Reworking a nanobody against a Rhodococcus nuclear transport factor 2 family protein

The surface this nanobody covers is mainly a helical stretch near the target's amino terminus, where leucines give way to a run of acidic side chains, with strands and loops alongside. The target is a nuclear transport factor 2 family protein from Rhodococcus, or possibly one domain of it. Every structure and binding outcome here is a prediction from a modeled interface, and none is measured.

Target sequence: MSDHALLARLELLEGRVGELEDHRDITQLIAFIGPACDSGAADAFADRFLPDGVYNVGARAFVGSDQVRKVVAEGRHLEYMAAGCAHLMTPPHIEVDGDRAVAVNYTVLAIHSTETELWEPRRVSANRWMLRRVDGAWKVQDRSIDVLDGSASARELLGAVLGASNVF

Starting nanobody: QVQLVESGGGLVQAGGSLRLSCVVSGSTYGALVMGWYRQAPGKQRELVAAISATGIIIYVDSVKGRFTISKDNAKKTVYLQMNSLKPEDTADYFCNLKLRGRKVRNVWGQGTQVTVSS

Co-folded model of the target and the binder:
């Protein structure tokens, strides 16, 4: 095998490895979010977002690290944790283009009811993740969610990534 | 954009040593392979050594045992340590970076001259 042929093969394999590592790292990022949320690790949760990252929940958005931290540290989430909760993240579908990526998956929020002593799925949501690689790490630029309650907006959120020729 | 700047060339006696440096400015995301090429007057540009993103190294036979390629990711720099230099090593030396994309993108530096006197 000539040196040029060996170099070309190395380029190809390095490209394939880089793509696989991006998919693994993004998958691990999304998988981290549920446990970080459910253990009350607000700083770890917010650290997965860019400093100007956005968590968009339809009618409202948490803009920037301080606001994103509050998703876990304050409000209704504390009630969920006190009762017992799990934010179950499904494996994502991922599209990567250079240092940018888009992913979609589902979250199932399961809550233990202290009243009935049952574990119930309280909410099923579509997630769309807009991601950037910065300083060697993938971070969330925008996480947008819609509840799968029959509305077209949640179906559009999931479908736009799958059929789009330019998702970026 | 991504740019490459070579340094370290010069005039040296046969048997001597030089260390070439190539500094990358801009983003190195998607880097696949960095390498050194050389071109003597009237000849085609040829590969000298390459180092991949994961650390795989290739040397052409004429430089094996004499030249060492290395990188410093923190400084975004690739080095070529050239020992036991011969007059046949006289050439313009060019740094190359291959970037991942739809097509592999080649970025070249402007080159640094190495002259080995007998």
């Amino acid at each position: 095998m000539s040196d040029h042929a060996l170099l070309a093969r190395l380029e190809l394999l390095e490209g394939r490895v880089g793509e696989l590592e991006d998919h693994r790292d993004i998958t691990q990022l999304i998988a981290f979010i549920g446990p970080a949320c459910d253990s009350g690790a607000a700083d770890a949760f917010a650290d997965r977002f860019l400093p100007d990252g956005v968590y968009n929940v339809g009618a409202r958005a948490f803009v920037g690290s301080d606001q994103v931290r509050k998703v876990v540290a304050e409000g209704r989430h504390l009630e969920y944790m006190a009762a017992g909760c799990a934010h179950l993240m499904t494996p994502p579908h991922i599209e990567v283009d250079g240092d940018r990526a888009v992913a979609v998956n589902y979250t199932v929020l399961a809550i233990h009811s202290t009243e009935t002593e049952l574990w119930e799925p309280r909410r099923v949501s579509a997630n769309r993740w807009m991601l950037r690689r910065v300083d060697g790490a993938w971070k969330v630029q925008d996480r947008s969610i819609d509840v799968l309650d029959g509305s077209a907006s949640a179906r559009e959120l999931l479908g736009a990534v799958l059929g789009a020729s330019n998702v970026f | 954009q991504v740019q490459l700047v070579e340094s370290g060339g010069g005039l040296v006696q046969a048997g001597g040593s030089l260390r070439l440096s190539c500094v990358v400015s801009g983003s190195t995301y998607g880097a696949l392979v960095m390498g050194w090429y050389r071109q003597a007057p009237g000849k085609q540009r040829e590969l000298v050594a390459a180092i991949s993103a994961t650390g795989i190294i290739i040397y052409v036979d004429s430089v094996k045992g004499r030249f060492t390629i290395s990188k410093d990711n923190a400084k975004k720099t690739v080095y070529l340590q050239m020992n036991s230099l011969k007059p046949e090593d006289t050439a313009d030396y060019f740094c190359n970076l291959k970037l991942r994309g739809r097509k592999v993108r080649n970025v070249w530096g402007q080159g640094t001259q190495v002259t080995v006197s007998s």

Residues are numbered sequentially along each chain, without an antibody numbering scheme. All substitutions are in the binder, and each round is compared with the parent, the best design so far.

Round 1. In Ser52Gln/Tyr59Thr/Arg100Ser, CDR2's Ser52 starts out against target Leu10 and hydrogen-bonded to Glu14, while Tyr59 grazes target Asp3. CDR3's Arg100 lies on target Gly18 and forms a salt bridge with Asp22. The variant's complex is predicted to be far looser than the parent's. No reliable pose emerges, so new contacts are unknown, but serine cannot replace arginine's charge, and glutamine may crowd a site that suits serine.

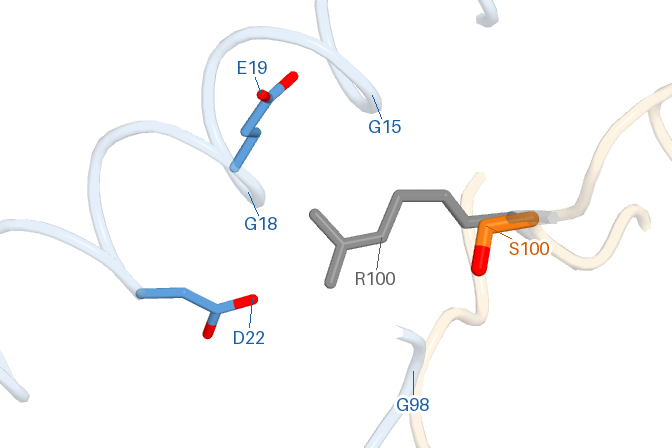
Arg100Ser overlaid on the parent's pose near target Gly18 and Asp22, with the old side chain gray, the new one orange and target residues blue. In every panel, a dashed line is a polar contact in that particular model; the text follows the consensus of the predictions, so the two can differ.

Round 2. Leu32Ile/Ile58Thr/Val104Ile alters CDR1's Leu32, which rests on target Glu14, CDR2's Ile58, which spans target Leu6, Leu7 and Leu10, and CDR3's Val104, which brushes target Glu11. As modeled, it impairs binding severely, leaving the placement uncertain. A smaller, polar threonine is plausibly a poor cover for the leucine patch.

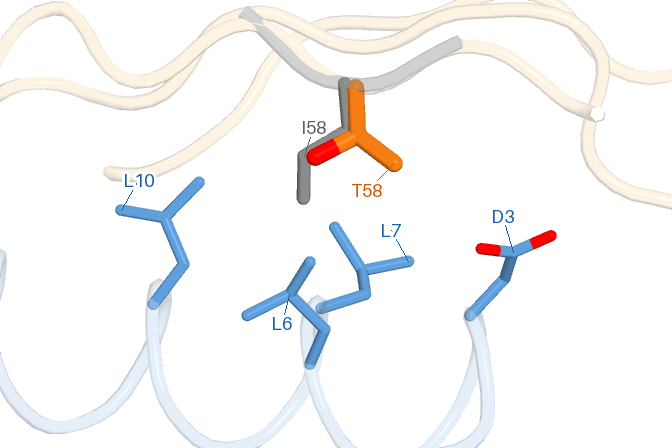
Ile58Thr on the parent's pose, beside target Leu6, Leu7 and Leu10.

Round 3. Consider Ala53Arg/Thr54Lys/Tyr59Asn, all in CDR2. Ala53 and Tyr59 only skim the target, whereas Thr54 packs against target Glu14 and hydrogen-bonds to it through both backbone and side chain. The set is predicted to hurt binding. Arg53 gains hydrogen bonds with target Glu14 and salt bridges with Glu14 and Glu21. Lys54 also reaches Glu21 but lacks threonine's side-chain hydrogen bond, and Asn59 stays peripheral. The new charge pairs may not repay that loss and the cost of ordering long side chains.

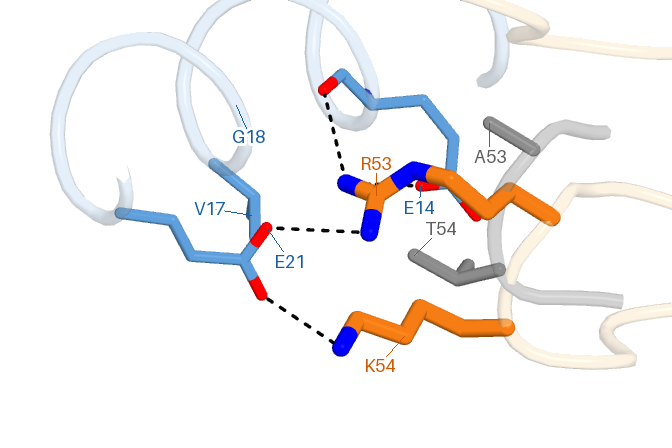
Thr54Lys and Ala53Arg near target Glu14 and Glu21.

Round 4. Tyr29Gln/Ser52Ile/Tyr59Arg replaces CDR1's Tyr29, which leans on target Arg133, along with Ser52 at target Glu14 and the peripheral Tyr59. Against the parent, the variant is expected to bind far more weakly, and its position is unresolved. Glutamine offers no ring for arginine to lie against, and isoleucine has no hydroxyl for glutamate, so either could contribute.

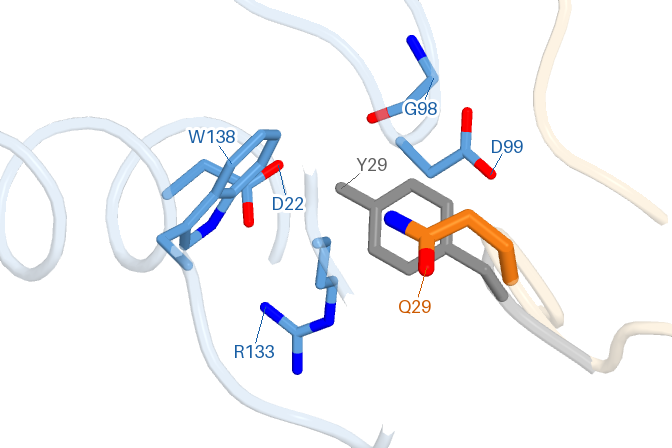
Tyr29Gln on the parent's pose, near target Asp99 and Arg133.

Round 5. Leu32Lys/Tyr59Trp/Arg100Leu changes the binder's contacts with target Glu14, Asp3 and Gly18/Asp22, respectively. Predicted affinity drops sharply, with no dependable pose. Lysine might seem a natural partner for glutamate, but any benefit could be outweighed by losing leucine's packing or Arg100's salt bridge.

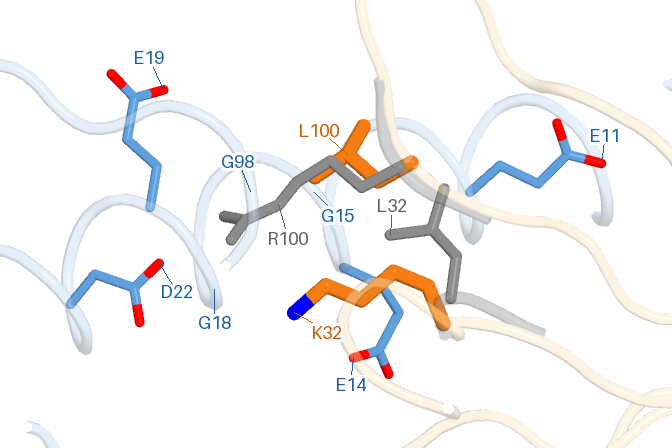
Leu32Lys and Arg100Leu on the parent's pose, facing target Glu14, Gly18 and Asp22.

Round 6. Ser52Arg/Ile56Tyr/Arg100Gln replaces Ser52 and CDR2's Ile56, both touching target Leu10, and Arg100, the partner of target Asp22. The complex is likely to be much looser than the parent's, and the model cannot settle on an arrangement. Two bulkier side chains may crowd the helix, while glutamine forfeits a charge pair.

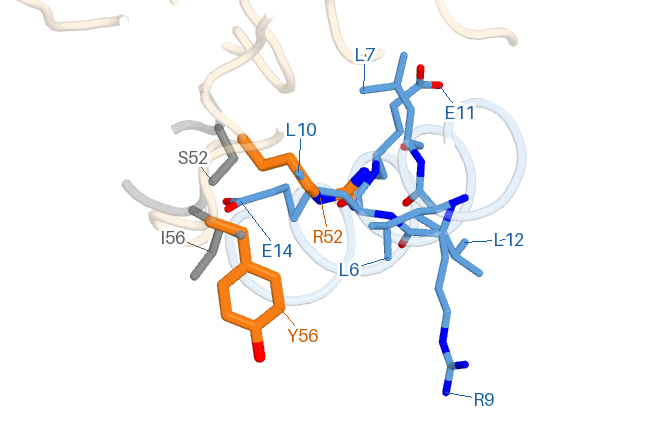
Ser52Arg and Ile56Tyr on the parent's pose, by target Leu10 and Glu14.

Round 7. Tyr29Phe/Ala50Gly/Thr54Ile trims Tyr29 at target Arg133 and CDR2's Ala50 at the edge of target Leu7, and replaces Thr54 at target Glu14. In the model, binding suffers greatly and no convincing pose remains. Isoleucine keeps threonine's branching but lacks its hydroxyl, a possible cost beside a carboxylate.

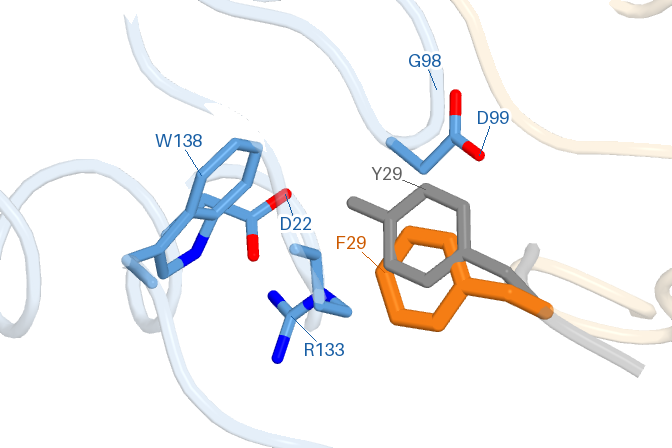
Tyr29Phe near target Asp99 and Arg133.

Round 8. Take Tyr29Phe/Ser52Gly/Ile58Thr, at the positions meeting target Arg133, Glu14 and the leucine patch. It is predicted to hurt binding badly, and the binder cannot be placed with confidence. Each substitution removes atoms from a contact, so the variant may simply cover the target less well.

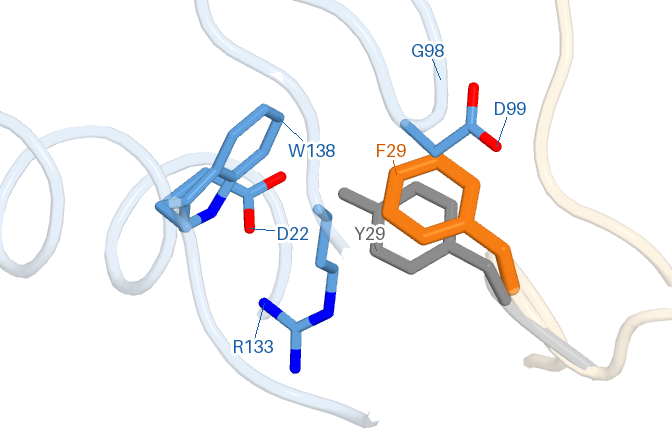
Tyr29Phe on the parent's pose, near target Arg133 and Trp138.

Round 9. Tyr29His/Tyr59Phe/Arg100Gly keeps rings at the positions near target Arg133 and Asp3, and removes the side chain paired with target Asp22. The variant is computed to bind far more weakly than the parent and lacks a trustworthy pose. Losing the salt bridge is one candidate cause, and histidine's smaller ring is another.

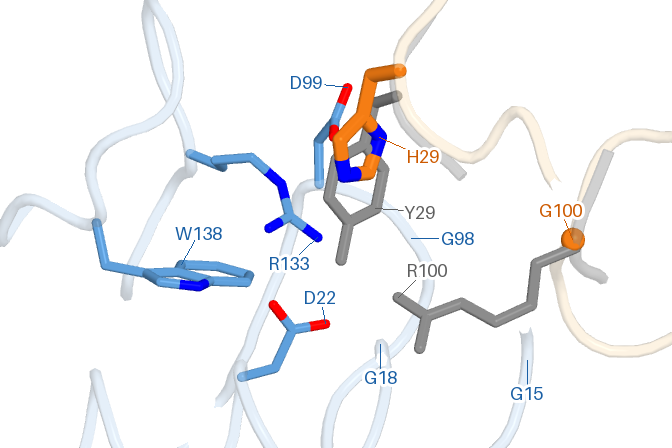
Tyr29His and Arg100Gly near target Gly18, Asp22 and Arg133.

Round 10. In Ala53Arg/Lys98Gln/Val104Gly, Ala53 and Val104 have only glancing contacts, while CDR3's Lys98 packs on target Leu7 and Glu11 and forms a salt bridge with Glu11. The substitutions lower predicted affinity steeply, leaving the geometry undetermined. Arg53 is compatible with a pose in round 3, so suspicion falls more on the neutralized position 98, though nothing isolates it.

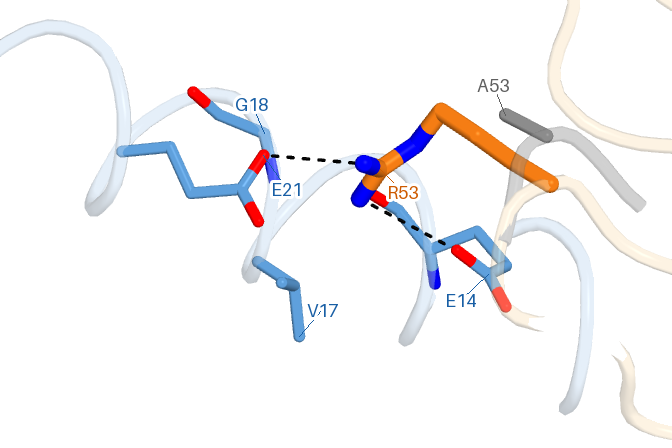
Ala53Arg beside target Glu14 and Glu21.

Round 11. Tyr29Gln/Thr54Ser/Ile56Trp changes the residues lying against target Arg133, Glu14 and Leu10. The complex is predicted to be far looser than the parent's, with no clear binding mode. Serine keeps a hydroxyl, so tryptophan's bulk or the missing tyrosine ring may matter more.

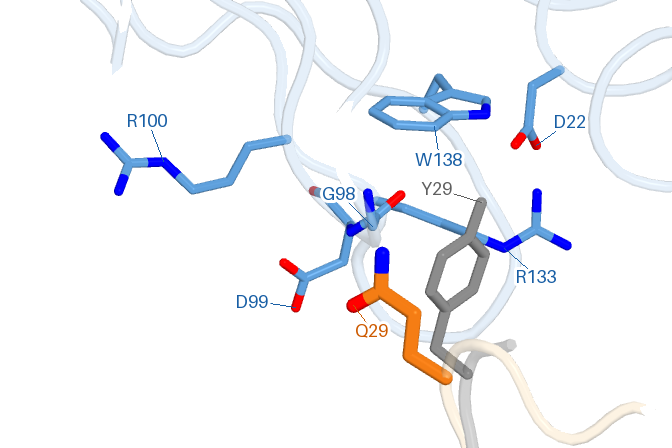
Tyr29Gln on the parent's pose, near target Asp99, Arg100 and Arg133.

Round 12. Tyr29His/Thr54Lys/Arg100Asn alters the contacts with target Arg133, Glu14 and Asp22. Modeling suggests a large loss of binding and yields no credible pose. Lys54 appears in a defined complex in round 3, which hints that the changes at 29 or 100 add to the damage.

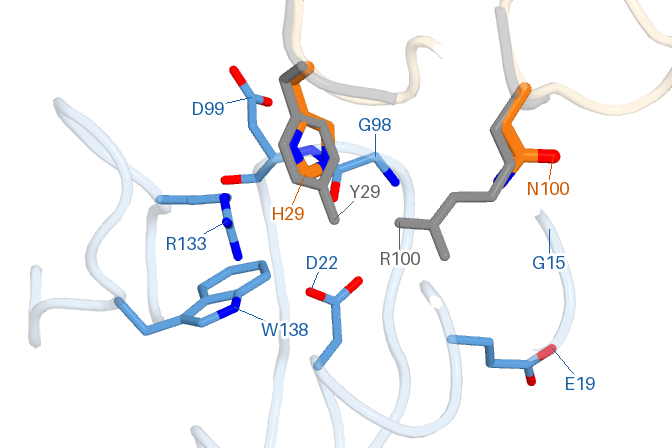
Tyr29His and Arg100Asn on the parent's pose, near target Asp22 and Arg133.

Round 13. Consider Ile56Val/Ile58Leu/Arg100His, covering both isoleucines on the target's leucine patch and the arginine at target Asp22. Predicted binding is much worse, and the orientation is uncertain. The hydrophobic swaps are mild, but shape may matter here, and a mostly neutral histidine is a poor stand-in for arginine.

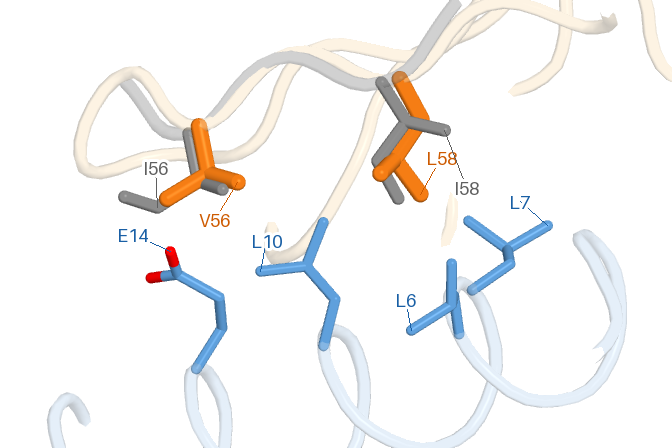
Ile58Leu and Ile56Val by target Leu6, Leu7 and Leu10.

Round 14. Tyr29His/Ile56Phe/Lys98Asn replaces side chains touching target Arg133, Leu10 and Leu7/Glu11, respectively. Relative to the parent, the variant is expected to bind much more weakly, and no firm pose is found. Asparagine, like glutamine earlier, cannot form the Glu11 salt bridge, although the ring changes may share the blame.

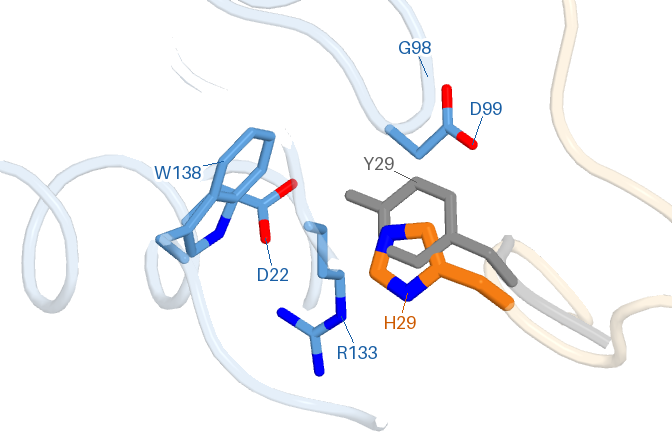
Tyr29His on the parent's pose, near target Gly98, Asp99 and Arg133.

Round 15. In Gly30Arg/Val33Ile/Arg102Ser, CDR1's Gly30 and CDR3's Arg102 have no lasting target contact, while CDR1's Val33 sits on target Leu7 and Glu11. The set raises predicted affinity and becomes the parent. Arg30 packs against target Gly98 and Asp99, forming a salt bridge with Asp99. Ile33 keeps valine's contacts and also reaches target Leu10, and Ser102 has no steady partner. The added charge pair and fuller hydrophobic packing could both help.

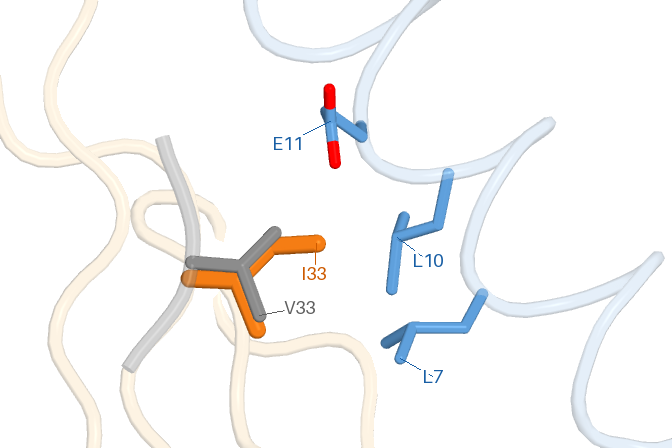
Val33Ile beside target Leu7, Leu10 and Glu11.

Round 16. Ala31Val/Lys98Arg/Arg105Glu changes Lys98, which in this parent only forms a salt bridge with target Glu11, plus CDR1's Ala31 and CDR3's Arg105, neither in steady contact. The complex is predicted to be far tighter than the parent's, and all three substitutions are carried forward. Arg98 keeps the bridge and packs on target Leu7 and Glu11, while Val31 and Glu105 remain without steady contacts. CDR1 also rearranges: Tyr29 trades target Arg133 and Gly136 for Gly98 and Asp99, and Arg30 gives up its bridge to target Asp99 and gains packing on Gly18. Arginine's broad charged tip may fit better, but indirect effects of the other two substitutions cannot be excluded.

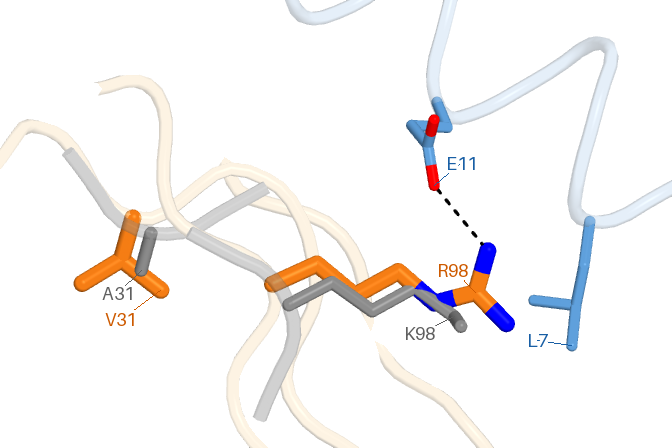
Lys98Arg and Ala31Val, with target Leu7 and Glu11.

Round 17. Thr54Asn/Gly101Lys/Ser102Tyr replaces Thr54 at target Glu14, CDR3's Gly101, which skims target Gly98, and Ser102, now hydrogen-bonded to target Asp97. As modeled, it impairs binding greatly, so the parent stays. Asn54 preserves threonine's interactions, Lys101 only grazes target Gly98 and Asp99, and Tyr102 packs on Asp97 without the hydrogen bond. Elsewhere, Tyr29, Leu32 and Arg98 lose packing on target Gly98, Gly15 and Glu11, respectively. The bulkier CDR3 may be nudging the binder out of place.

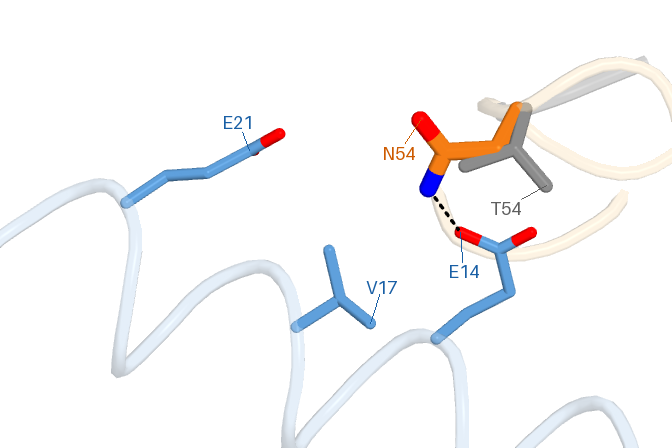
Thr54Asn near target Glu14, Val17 and Glu21.

Round 18. Take Arg30Gly/Arg98Lys/Glu105Arg, which restores three starting residues. In the parent, Arg30 forms salt bridges with target Glu21 and Asp22 and packs on Gly18 and the like-charged Arg133. Arg98 holds target Leu7 and Glu11, and Glu105 has no steady partner. The set is predicted to hurt binding badly and is dropped. Lys98 makes the same contacts as arginine, while Gly30 and Arg105 make no steady ones. Binder Arg100 returns to target Gly18 and Asp22, but Leu32 loses target Gly15 and Ser102 loses its bond to target Asp97. The missing Arg30 bridges are the most visible explanation, though not an isolated one.

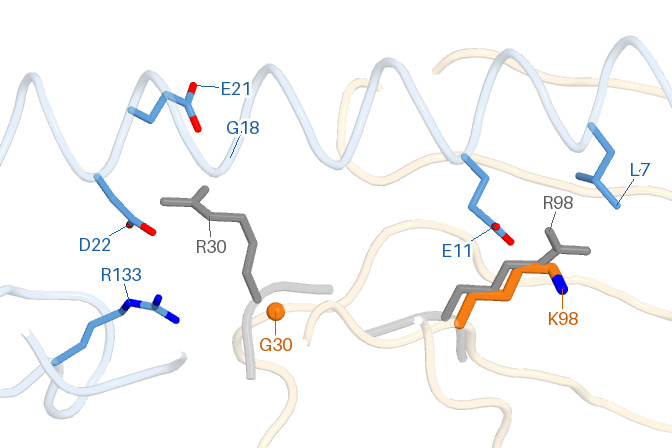
Arg98Lys and Arg30Gly, with target Leu7, Glu11, Glu21 and Asp22.

The best design comes from round 16 and carries Gly30Arg/Ala31Val/Val33Ile/Lys98Arg/Arg102Ser/Arg105Glu. It is predicted to bind far better than the start, with a confidently modeled interface.

Final nanobody: QVQLVESGGGLVQAGGSLRLSCVVSGSTYRVLIMGWYRQAPGKQRELVAAISATGIIIYVDSVKGRFTISKDNAKKTVYLQMNSLKPEDTADYFCNLRLRGSKVENVWGQGTQVTVSS

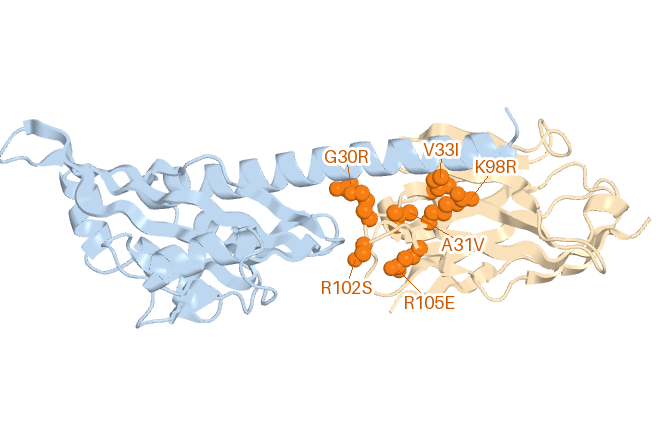
The final complex, with the target pale blue, the binder pale orange and side chains that differ from the start as orange spheres.

The predictions favor a binder that covers the target's Leu6, Leu7 and Leu10 with aliphatic side chains: isoleucines at binder positions 33, 56 and 58, supported by framework Leu47. At target Glu14 they favor the small hydrogen-bonding Ser52 and Thr54, with Leu32 packed alongside. Arginines suit the other helical carboxylates, with binder Arg98 at target Glu11, Arg30 at Glu21 and Asp22, and Arg100 at Glu19. At the edge, binder Tyr29 rests on target Gly98 and Asp99, and Ser102 hydrogen-bonds to target Asp97.

The predictions discourage bulk at binder positions 52 and 56, a polar residue at 58, neutral residues at 98 or 100, and replacing Tyr29. Nor is extra positive charge enough in itself, as the variants with Arg53, Lys54 or Lys101 show. Because every round changes several residues together, these preferences are inferences from combinations.